Engineer: The target is a bacterial SnoaL-like domain-containing protein: MPRVTRERLQEFEDFLASYNKCWYEKDLSELRKIHANDGDIIYFDNHKDCDSFDIDDHLKKVKHFFETGNIVNLLYENMIVYENNNSACIIVTLRYSDKPKPGVRSTYYLEKEEMSWRIRHIHYSFDPNED

The starting binder is an antibody Fv, numbered sequentially along each chain: VH: EVQLVESGGGLVQPGGSLRLSCAASGFTISGYLMHWVRQAPGKGLEWVAYIDTNTGRTSYADSVKGRFTISADTSKNTAYLQMNSLRAEDTAVYYCARFLSWFASAFGYWGQGTLVTVSS VL: DIQMTQSPSSLSASVGDRVTITCRASQSISSRLAWYQQKPGKAPKLLIYSADILRSGVPSRFSGSRSGTDFTLTISSLQPEDFATYYCQQGDSAPLTFGQGTKVEIK

Predicted complex (target, then binder):
């Protein structure tokens, strides 16, 4: 999969901004629609015991978090994207606006479905080289 | 600057054929859906078709299915709408359009439109 | 197919008035709703996408909101240049569908 151009990169920056908006606005219906339609997703979280292996399990955890947690804006930096005709891989550093260190090394694996990109897989890990 | 310029509209008799072109500039159509949307005189907007320029996958409104064919030539950065078996109800301004981005299924970019008149 | 029921079909208002246009989807479309302004002889212009995100360059007097399948476009203080027809559009699934339009006339 070739690396996208700077012009094409904006498309994926806008995708992640849309994803972040789902969290900020607590929009479960849009959050579901931004993931693969068949619900077969894998989510590896940067926090202990927060992994998910299907969309329904993931959204149950997200719903609980929306009811009890604080939503903060996510900042994305140093994005690289590899794209082919039907899929894309976004590689980016994610930072929480209220606690920007350590950064989260993040991978988003996307597939095309009809009119939009859909998330198949997310992998988050704290950067071990940051405080 | 993203620009879309339609051409090929005109007067045609019922049962006739016409081919519309949409020349794109300011971006490469590869990797985007290209859409056609039409508006009959004094009426609202009707989506007609799209093509995924990478996969060739298409979708059509029921009102045009089997009669219209959307296509793209990425080497010319141009999309096309081949309209066959035209009917009076196909009379409209035809717009070429593109979504603002893949995540927003909203038409951020429109051409100026080209008028197709189907009259006996 | 998803039907978009838009109301009112027309309205007259004075400069400075608060104007509200509503759009109802026949089934859930999540937040995948756009609003357009169209002036005579021109292509539609995107104002709002994803129900409530204002497109860059659109004046802040325009805003959008959602309650379930009911969507609202608000112009907080109507200006003379806002004379136009407004359309909603669902972007959830093909066929993409538009409301029938609302003509806004300035007294």
């Amino acid at each position: 999969m070739p690396r996208v151009t700077r012009e094409r990169l904006q498309e994926f920056e806008d995708f992640l901004a849309s994803y972040n908006k789902c969290w900020y606005e607590k929009d479960l219906s849009e959050l579901r629609k931004i993931h693969a339609n068949d619900g077969d997703i894998i989510y590896f979280d940067n926090h202990k015991d927060c992994d998910s292996f299907d969309i329904d399990d993931h959204l149950k955890k997200v719903k609980h978090f929306f009811e009890t947690g604080n939503i903060v804006n996510l900042l994305y930096e140093n994005m690289i994207v590899y794209e082919n005709n039907n899929s894309a891989c976004i590689i980016v550093t994610l930072r929480y606006s209220d606690k920007p260190k350590p950064g989260v090394r993040s991978t988003y694996y996307l597939e095309k479905e009809e009119m939009s990109w859909r998330i198949r897989h997310i992998h988050y890990s704290f950067d071990p080289n940051e405080d | 600057e993203v620009q879309l310029v339609e051409s090929g509209g005109g007067l045609v008799q019922p049962g006739g054929s016409l081919r519309l072109s949409c020349a794109a500039s300011g971006f490469t159509i590869s990797g985007y859906l290209m859409h056609w949307v039409r508006q009959a005189p004094g009426k609202g907007l009707e989506w007609v078709a799209y093509i995924d320029t990478n996969t060739g996958r298409t979708s059509y409104a029921d009102s045009v299915k089997g009669r219209f064919t959307i296509s793209a030539d990425t080497s010319k950065n141009t999309a096309y709408l081949q309209m066959n078996s035209l009917r009076a109800e196909d009379t409209a301004v035809y717009y070429c359009a593109r979504f603002l981005s893949w995540f927003a299924s909203a038409f951020g970019y429109w051409g100026q439109g080209t008028l197709v008149t189907v009259s006996s | 197919d998803i039907q978009m029921t838009q109301s009112p079909s027309s309205l007259s208002a004075s400069v400075g008035d608060r104007v509200t246009i509503t759009c109802r989807a026949s089934q859930s479309i999540s937040s995948r709703l756009a609003w357009y302004q169209q002036k005579p002889g021109k292509a539609p212009k995107l104002l709002i996408y994803s129900a409530d995100i204002l497109r860059s360059g659109v004046p802040s007097r325009f805003s959008g909101s959602r309650s379930g399948t009911d969507f609202t476009l608000t112009i907080s203080s109507l200006q003379p240049e806002d004379f136009a027809t407004y359309y909603c559009q669902q972007g959830d699934s093909a066929p993409l569908t538009f409301g029938q339009g609302t003509k806004v006339e300035i007294k």

Where does it sit?

Analyst: The heavy chain meets the target's Lys112 to Trp117 stretch, loop residue Asn85 and a helical face including Glu11 and Ser18. The light chain mostly faces charged target residues, among them Lys21, Asp27, Glu30 and Lys33. The structures and the effects of every substitution are computed, not measured.

Engineer: The first trial is light-chain I53T, in CDR-L2, where Ile53 rests against target Lys21. Does it do anything to binding?

Analyst: Yes, it is predicted to strengthen it, and this becomes the parent sequence. Thr53 only grazes Lys21. A smaller, polar residue may suit these charged surroundings better.

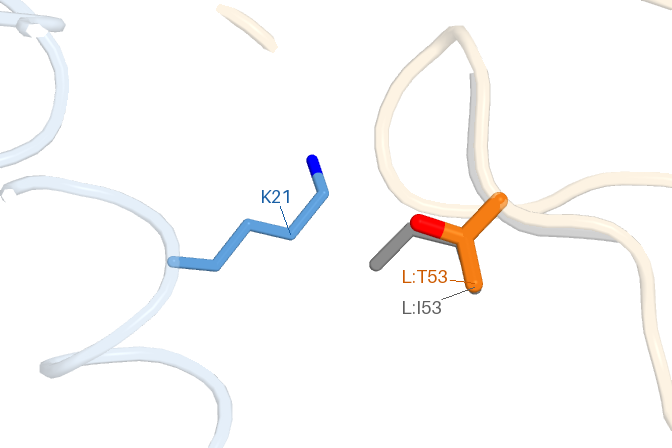
Light-chain I53T beside target Lys21, with the old side chain gray, the new one orange and target residues blue. These views use one predicted model apiece and draw its polar contacts as dashes; the text counts only contacts that most of the models share.

Engineer: Next is heavy-chain D52N/light-chain G91D. Asp52, in CDR-H2, forms a salt bridge with target Lys112, and Gly91, in CDR-L3, brushes target Met115. Would you expect these to destabilise the complex?

Analyst: Yes, severely, and no reliable pose emerges. Asparagine lacks the charge for that bridge, while aspartate could crowd a greasy methionine. Either might be responsible.

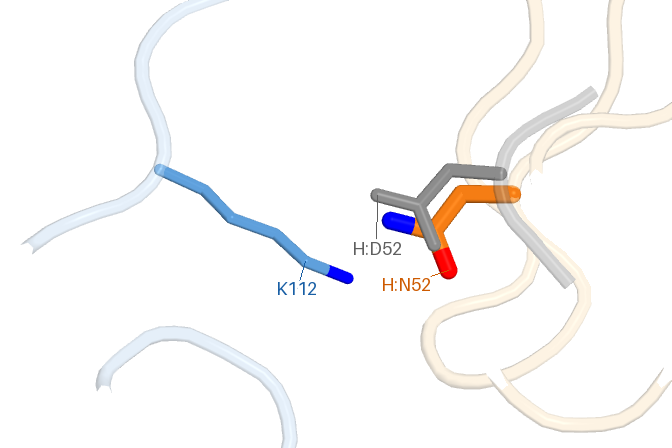
Heavy-chain D52N, overlaid on the parent pose, with target Lys112.

Engineer: In heavy-chain N54D/S105T, Asn54 of CDR-H2 lies against target Asn85, and Ser105 of CDR-H3 has no steady contact. What happens to the strength of the complex?

Analyst: It increases in the model, and both substitutions carry forward. Asp54 stays against Asn85, adds a backbone hydrogen bond there and forms a second salt bridge to target Lys112, despite nearby target Glu83. Thr105 just reaches target Met115. The bridge is a plausible cause, but neither substitution is isolated.

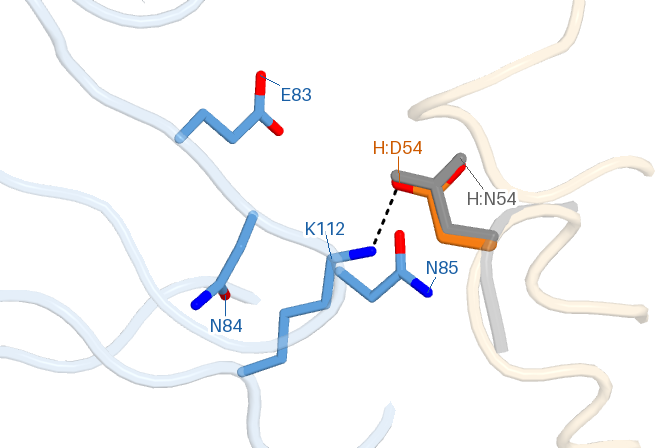
Heavy-chain N54D with target Glu83, Asn84, Asn85 and Lys112.

Engineer: Heavy-chain Leu33, in CDR-H1, packs against target Met115. What does L33H do to affinity?

Analyst: Predicted affinity drops sharply. His33 only skims target Glu114 and Met115, and heavy-chain Phe103 shifts from target Ser18 toward Glu11 and Trp117. A flat, polar ring probably fits the methionine less well than leucine does.

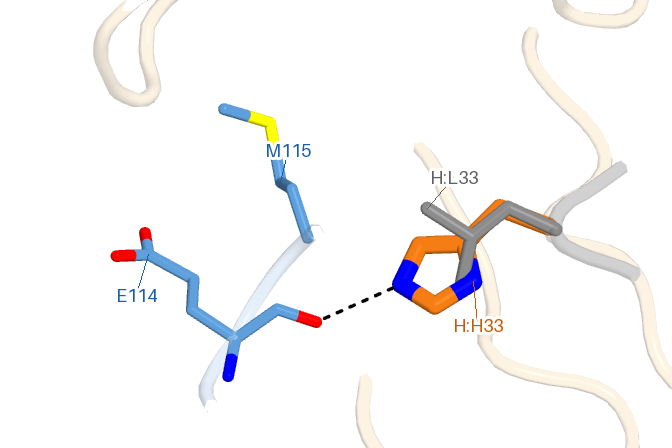
Heavy-chain L33H with target Glu114 and Met115.

Engineer: Light-chain Arg32, in CDR-L1, packs against target Glu30 and forms a salt bridge with it, though target Arg118 is close. Does R32D affect binding?

Analyst: Yes, modelled binding is much weaker. Asp32 finds a bridge to target Lys33 but puts negative charge beside Glu30, and light-chain Ser30 loses contacts with both. The new pairing apparently cannot make up for that.

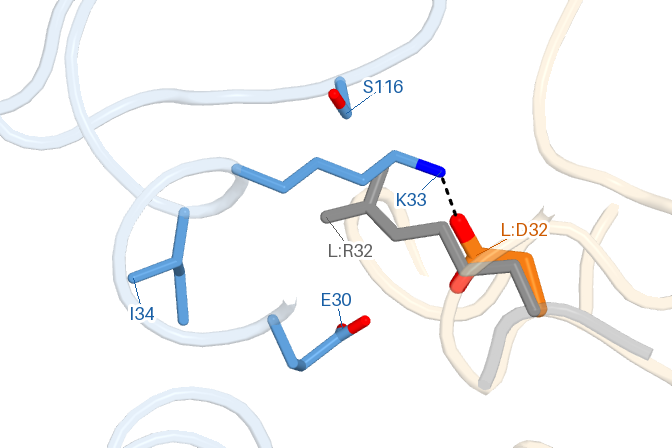
Light-chain R32D with target Glu30, Lys33, Ile34 and Ser116.

Engineer: Light-chain R32Y/D52T replaces that arginine and the CDR-L2 aspartate, which pairs with target Lys21 while sitting near target Glu25. Would you expect a less stable complex?

Analyst: Yes, far less stable, with no dependable pose. Neither replacement is charged, so two salt bridges presumably go at once, and their costs cannot be separated.

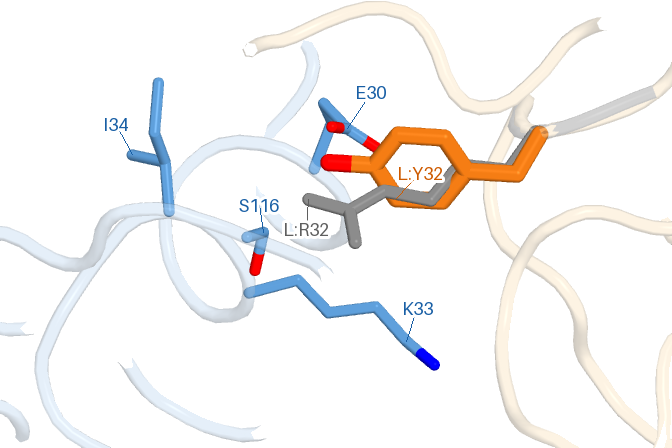
Light-chain R32Y, overlaid on the parent pose, with target Glu30, Lys33, Ile34 and Ser116.

Engineer: Heavy-chain Thr55, in CDR-H2, leans on target Asn85. What does T55D do to the strength of the complex?

Analyst: Nothing notable is predicted, and the parent sequence stays. Asp55 makes no lasting target contact, which suggests that the threonine's packing contributes little.

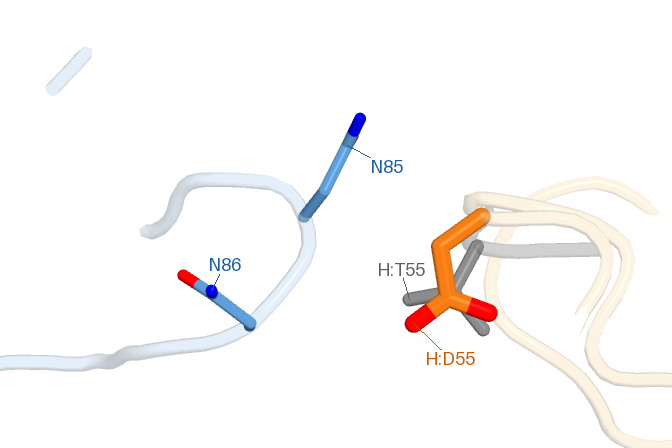
Heavy-chain T55D with target Asn85 and Asn86.

Engineer: Now heavy-chain W102Q/light-chain R32N. Trp102, in CDR-H3, lies against target Glu11 and Trp117, and Arg32 bridges to target Glu30. What happens to affinity?

Analyst: Computed affinity falls steeply, and the model cannot place the antibody with confidence. Losing a broad aromatic surface could matter, but so could losing the arginine, whose replacement alone is costly in R32D.

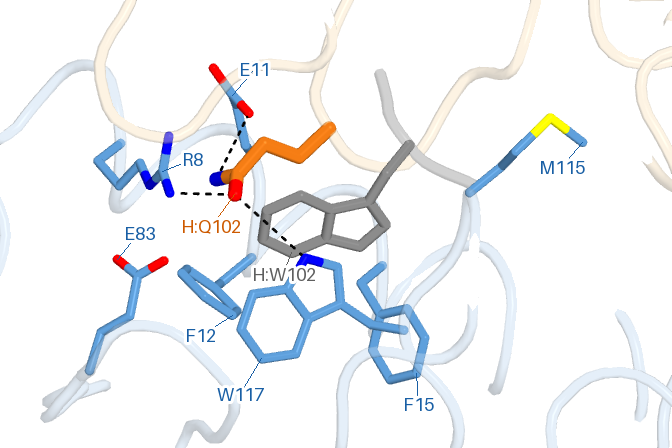
Heavy-chain W102Q with target Arg8, Glu11, Phe12, Phe15, Glu83, Met115 and Trp117.

Engineer: Light-chain Leu96, in CDR-L3, also contacts target Met115. Does L96G change binding?

Analyst: Yes, it is predicted to weaken it. Gly96 has no steady contact, although light-chain Ser30 gains one with target Ser29. Removing the side chain probably opens a gap in the hydrophobic pocket around the methionine.

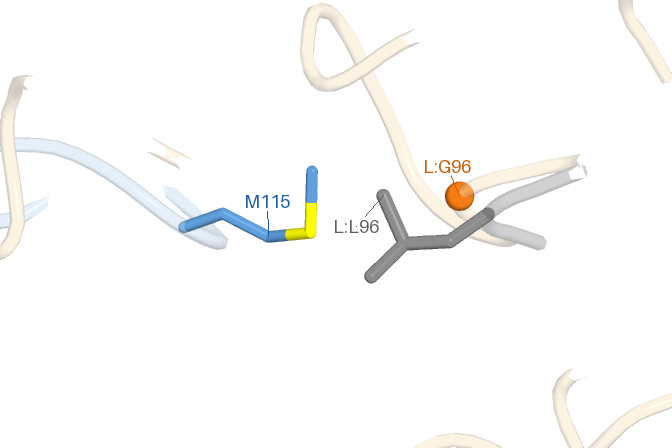
Light-chain L96G with target Met115.

Engineer: Heavy-chain Phe99, in CDR-H3, presses on the same methionine. Would you expect F99L to destabilise the complex?

Analyst: Yes, the model favors the parent sequence. Leu99 hardly reaches target Met115, and light-chain Ser30 loses its packing against target Lys33. Being hydrophobic seems insufficient here without the ring's reach.

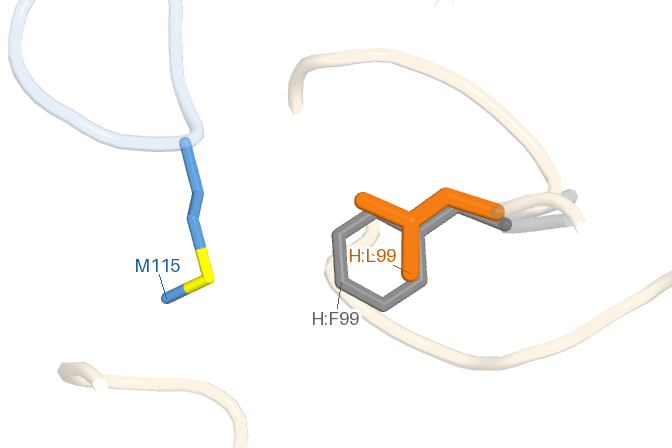
Heavy-chain F99L with target Met115.

Engineer: Take heavy-chain F103W/light-chain R32M. Phe103, in CDR-H3, sits against target Ser18, and Arg32 pairs with target Glu30. What do they do to the strength of the complex?

Analyst: The predicted complex is far weaker, with no convincing pose. Methionine keeps much of arginine's length but none of its charge, and tryptophan may crowd the helix. This trial cannot judge the tryptophan separately.

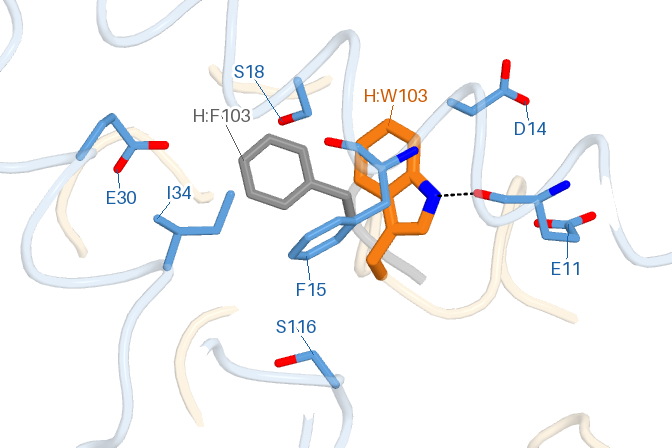
Heavy-chain F103W with target Glu11, Asp14, Phe15, Ser18, Glu30, Ile34 and Ser116.

Engineer: Heavy-chain L33A/T55G trims the leucine on target Met115 and the threonine on target Asn85. How does affinity respond?

Analyst: Predicted affinity is much lower, and the pose is uncertain. Since position 55 tolerates aspartate, I suspect alanine underfills the methionine pocket, though glycine could also loosen CDR-H2.

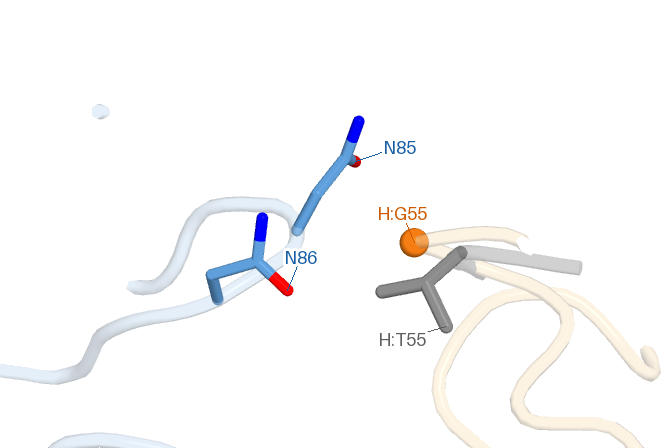
Heavy-chain T55G with target Asn85 and Asn86.

Engineer: In heavy-chain D54L/light-chain G91V, Asp54 contacts target Asn85 and bridges to target Lys112, while Gly91 grazes target Met115. Does binding change?

Analyst: Yes, it weakens greatly in the model. Leu54 still rests on Asn85, but the salt bridge and hydrogen bond are gone, and Val91 makes only marginal contact with Met115. Heavy-chain Trp102 and Phe103 also rearrange along the target helix. The lost bridge may explain the drop, or valine may be too bulky.

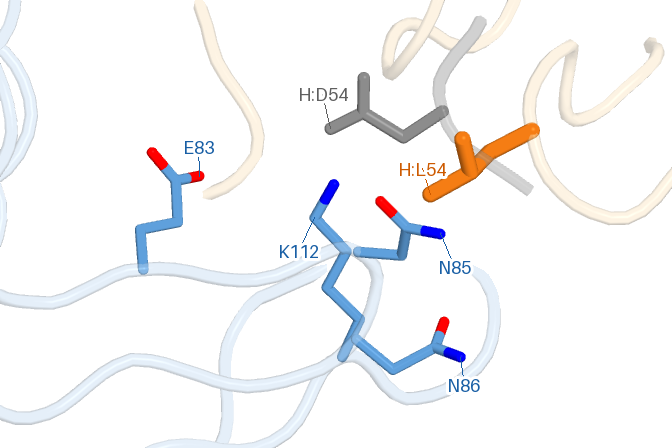
Heavy-chain D54L with target Glu83, Asn85, Asn86 and Lys112.

Engineer: Heavy-chain T55I/R98Y changes the threonine beside target Asn85 and an arginine at the base of CDR-H3 with no steady target contact. Would you expect destabilisation?

Analyst: Yes, a large one, leaving no trustworthy pose. The contacts do not explain it. Arg98 might support the shape of CDR-H3, but the isoleucine cannot be ruled out.

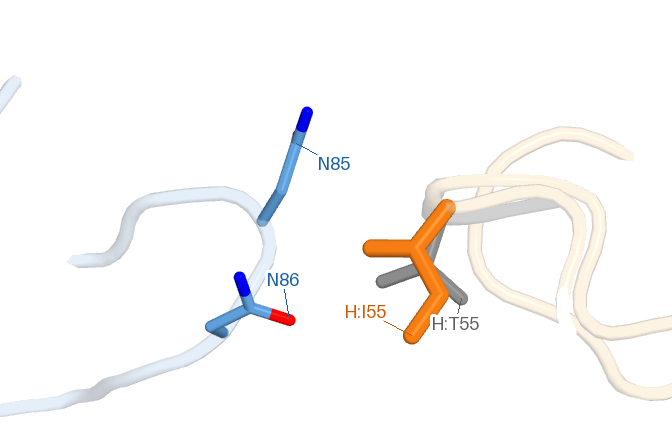
Heavy-chain T55I with target Asn85 and Asn86.

Engineer: Heavy-chain L33R puts arginine in place of the leucine against target Met115. What does that do to the strength of the complex?

Analyst: It is predicted to weaken it greatly, and the model settles on no clear pose. A long, charged side chain probably suits this pocket poorly. The histidine and alanine variants are also consistent with a need for leucine's hydrophobic bulk.

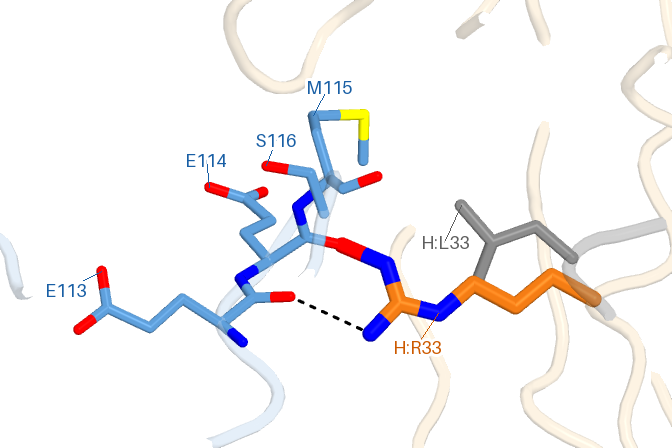
Heavy-chain L33R with target Glu113, Glu114, Met115 and Ser116.

Engineer: Heavy-chain S101G/F107L lies within CDR-H3. Ser101 brushes target Glu11 and Asp14, and Phe107 has no steady target contact. What happens to affinity?

Analyst: Predicted affinity rises substantially, and both substitutions are kept. Gly101 only grazes Glu11, and Leu107 still makes no steady contact. The gains are elsewhere: heavy-chain Trp102 forms a backbone-to-backbone hydrogen bond with target Trp117, and light-chain Ser30 packs and hydrogen-bonds with target Ser29.

Trp102 gives up packing on Glu11, heavy-chain Gly31 loses its hydrogen bond to target Arg8, and heavy-chain Asp54 is no longer close to target Glu83. The loop probably settles differently, though neither substitution can be credited alone.

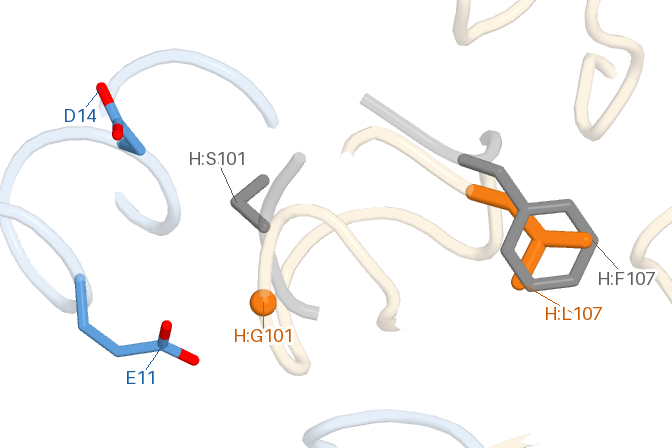
Heavy-chain S101G/F107L with target Glu11 and Asp14.

Engineer: Which design comes out best overall?

Analyst: The one carrying light-chain I53T and heavy-chain N54D/S101G/S105T/F107L. Its predicted binding is far better than at the start, with a confidently modelled interface: VH: EVQLVESGGGLVQPGGSLRLSCAASGFTISGYLMHWVRQAPGKGLEWVAYIDTDTGRTSYADSVKGRFTISADTSKNTAYLQMNSLRAEDTAVYYCARFLGWFATALGYWGQGTLVTVSS VL: DIQMTQSPSSLSASVGDRVTITCRASQSISSRLAWYQQKPGKAPKLLIYSADTLRSGVPSRFSGSRSGTDFTLTISSLQPEDFATYYCQQGDSAPLTFGQGTKVEIK

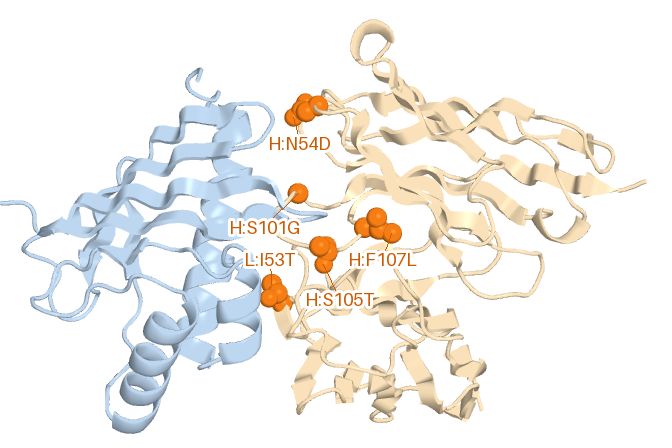
The whole final complex, with the target pale blue, the binder pale orange and side chains that differ from the start as orange spheres.

Engineer: So what does this target want from a binder?

Analyst: The predictions favor a well-filled hydrophobic pocket around target Met115: leucine at heavy-chain 33 and light-chain 96, and an aromatic ring at heavy-chain 99, with heavy-chain Tyr50 and Thr105 alongside. Heavy-chain Trp102 and Phe103 cover target Trp117 and the neighbouring helix, though neither is varied alone.

Around that core, they favor complementary charges. Heavy-chain Asp52 and Asp54 meet target Lys112. Light-chain Arg32 meets target Glu30, and every variant replacing it fares far worse. Light-chain Asp52, Arg66 and Asp92 pair with target Lys21, Asp27 and Lys33 respectively.

They also favor a small polar residue at light-chain 53, and heavy-chain Gly101 together with Leu107, while heavy-chain 55 tolerates aspartate. They argue against shrinking the methionine's pocket residues or making them polar, and against removing or reversing the paired charges. Enlarging light-chain Gly91 or replacing heavy-chain Arg98 also warrants caution, although that evidence comes only from paired substitutions.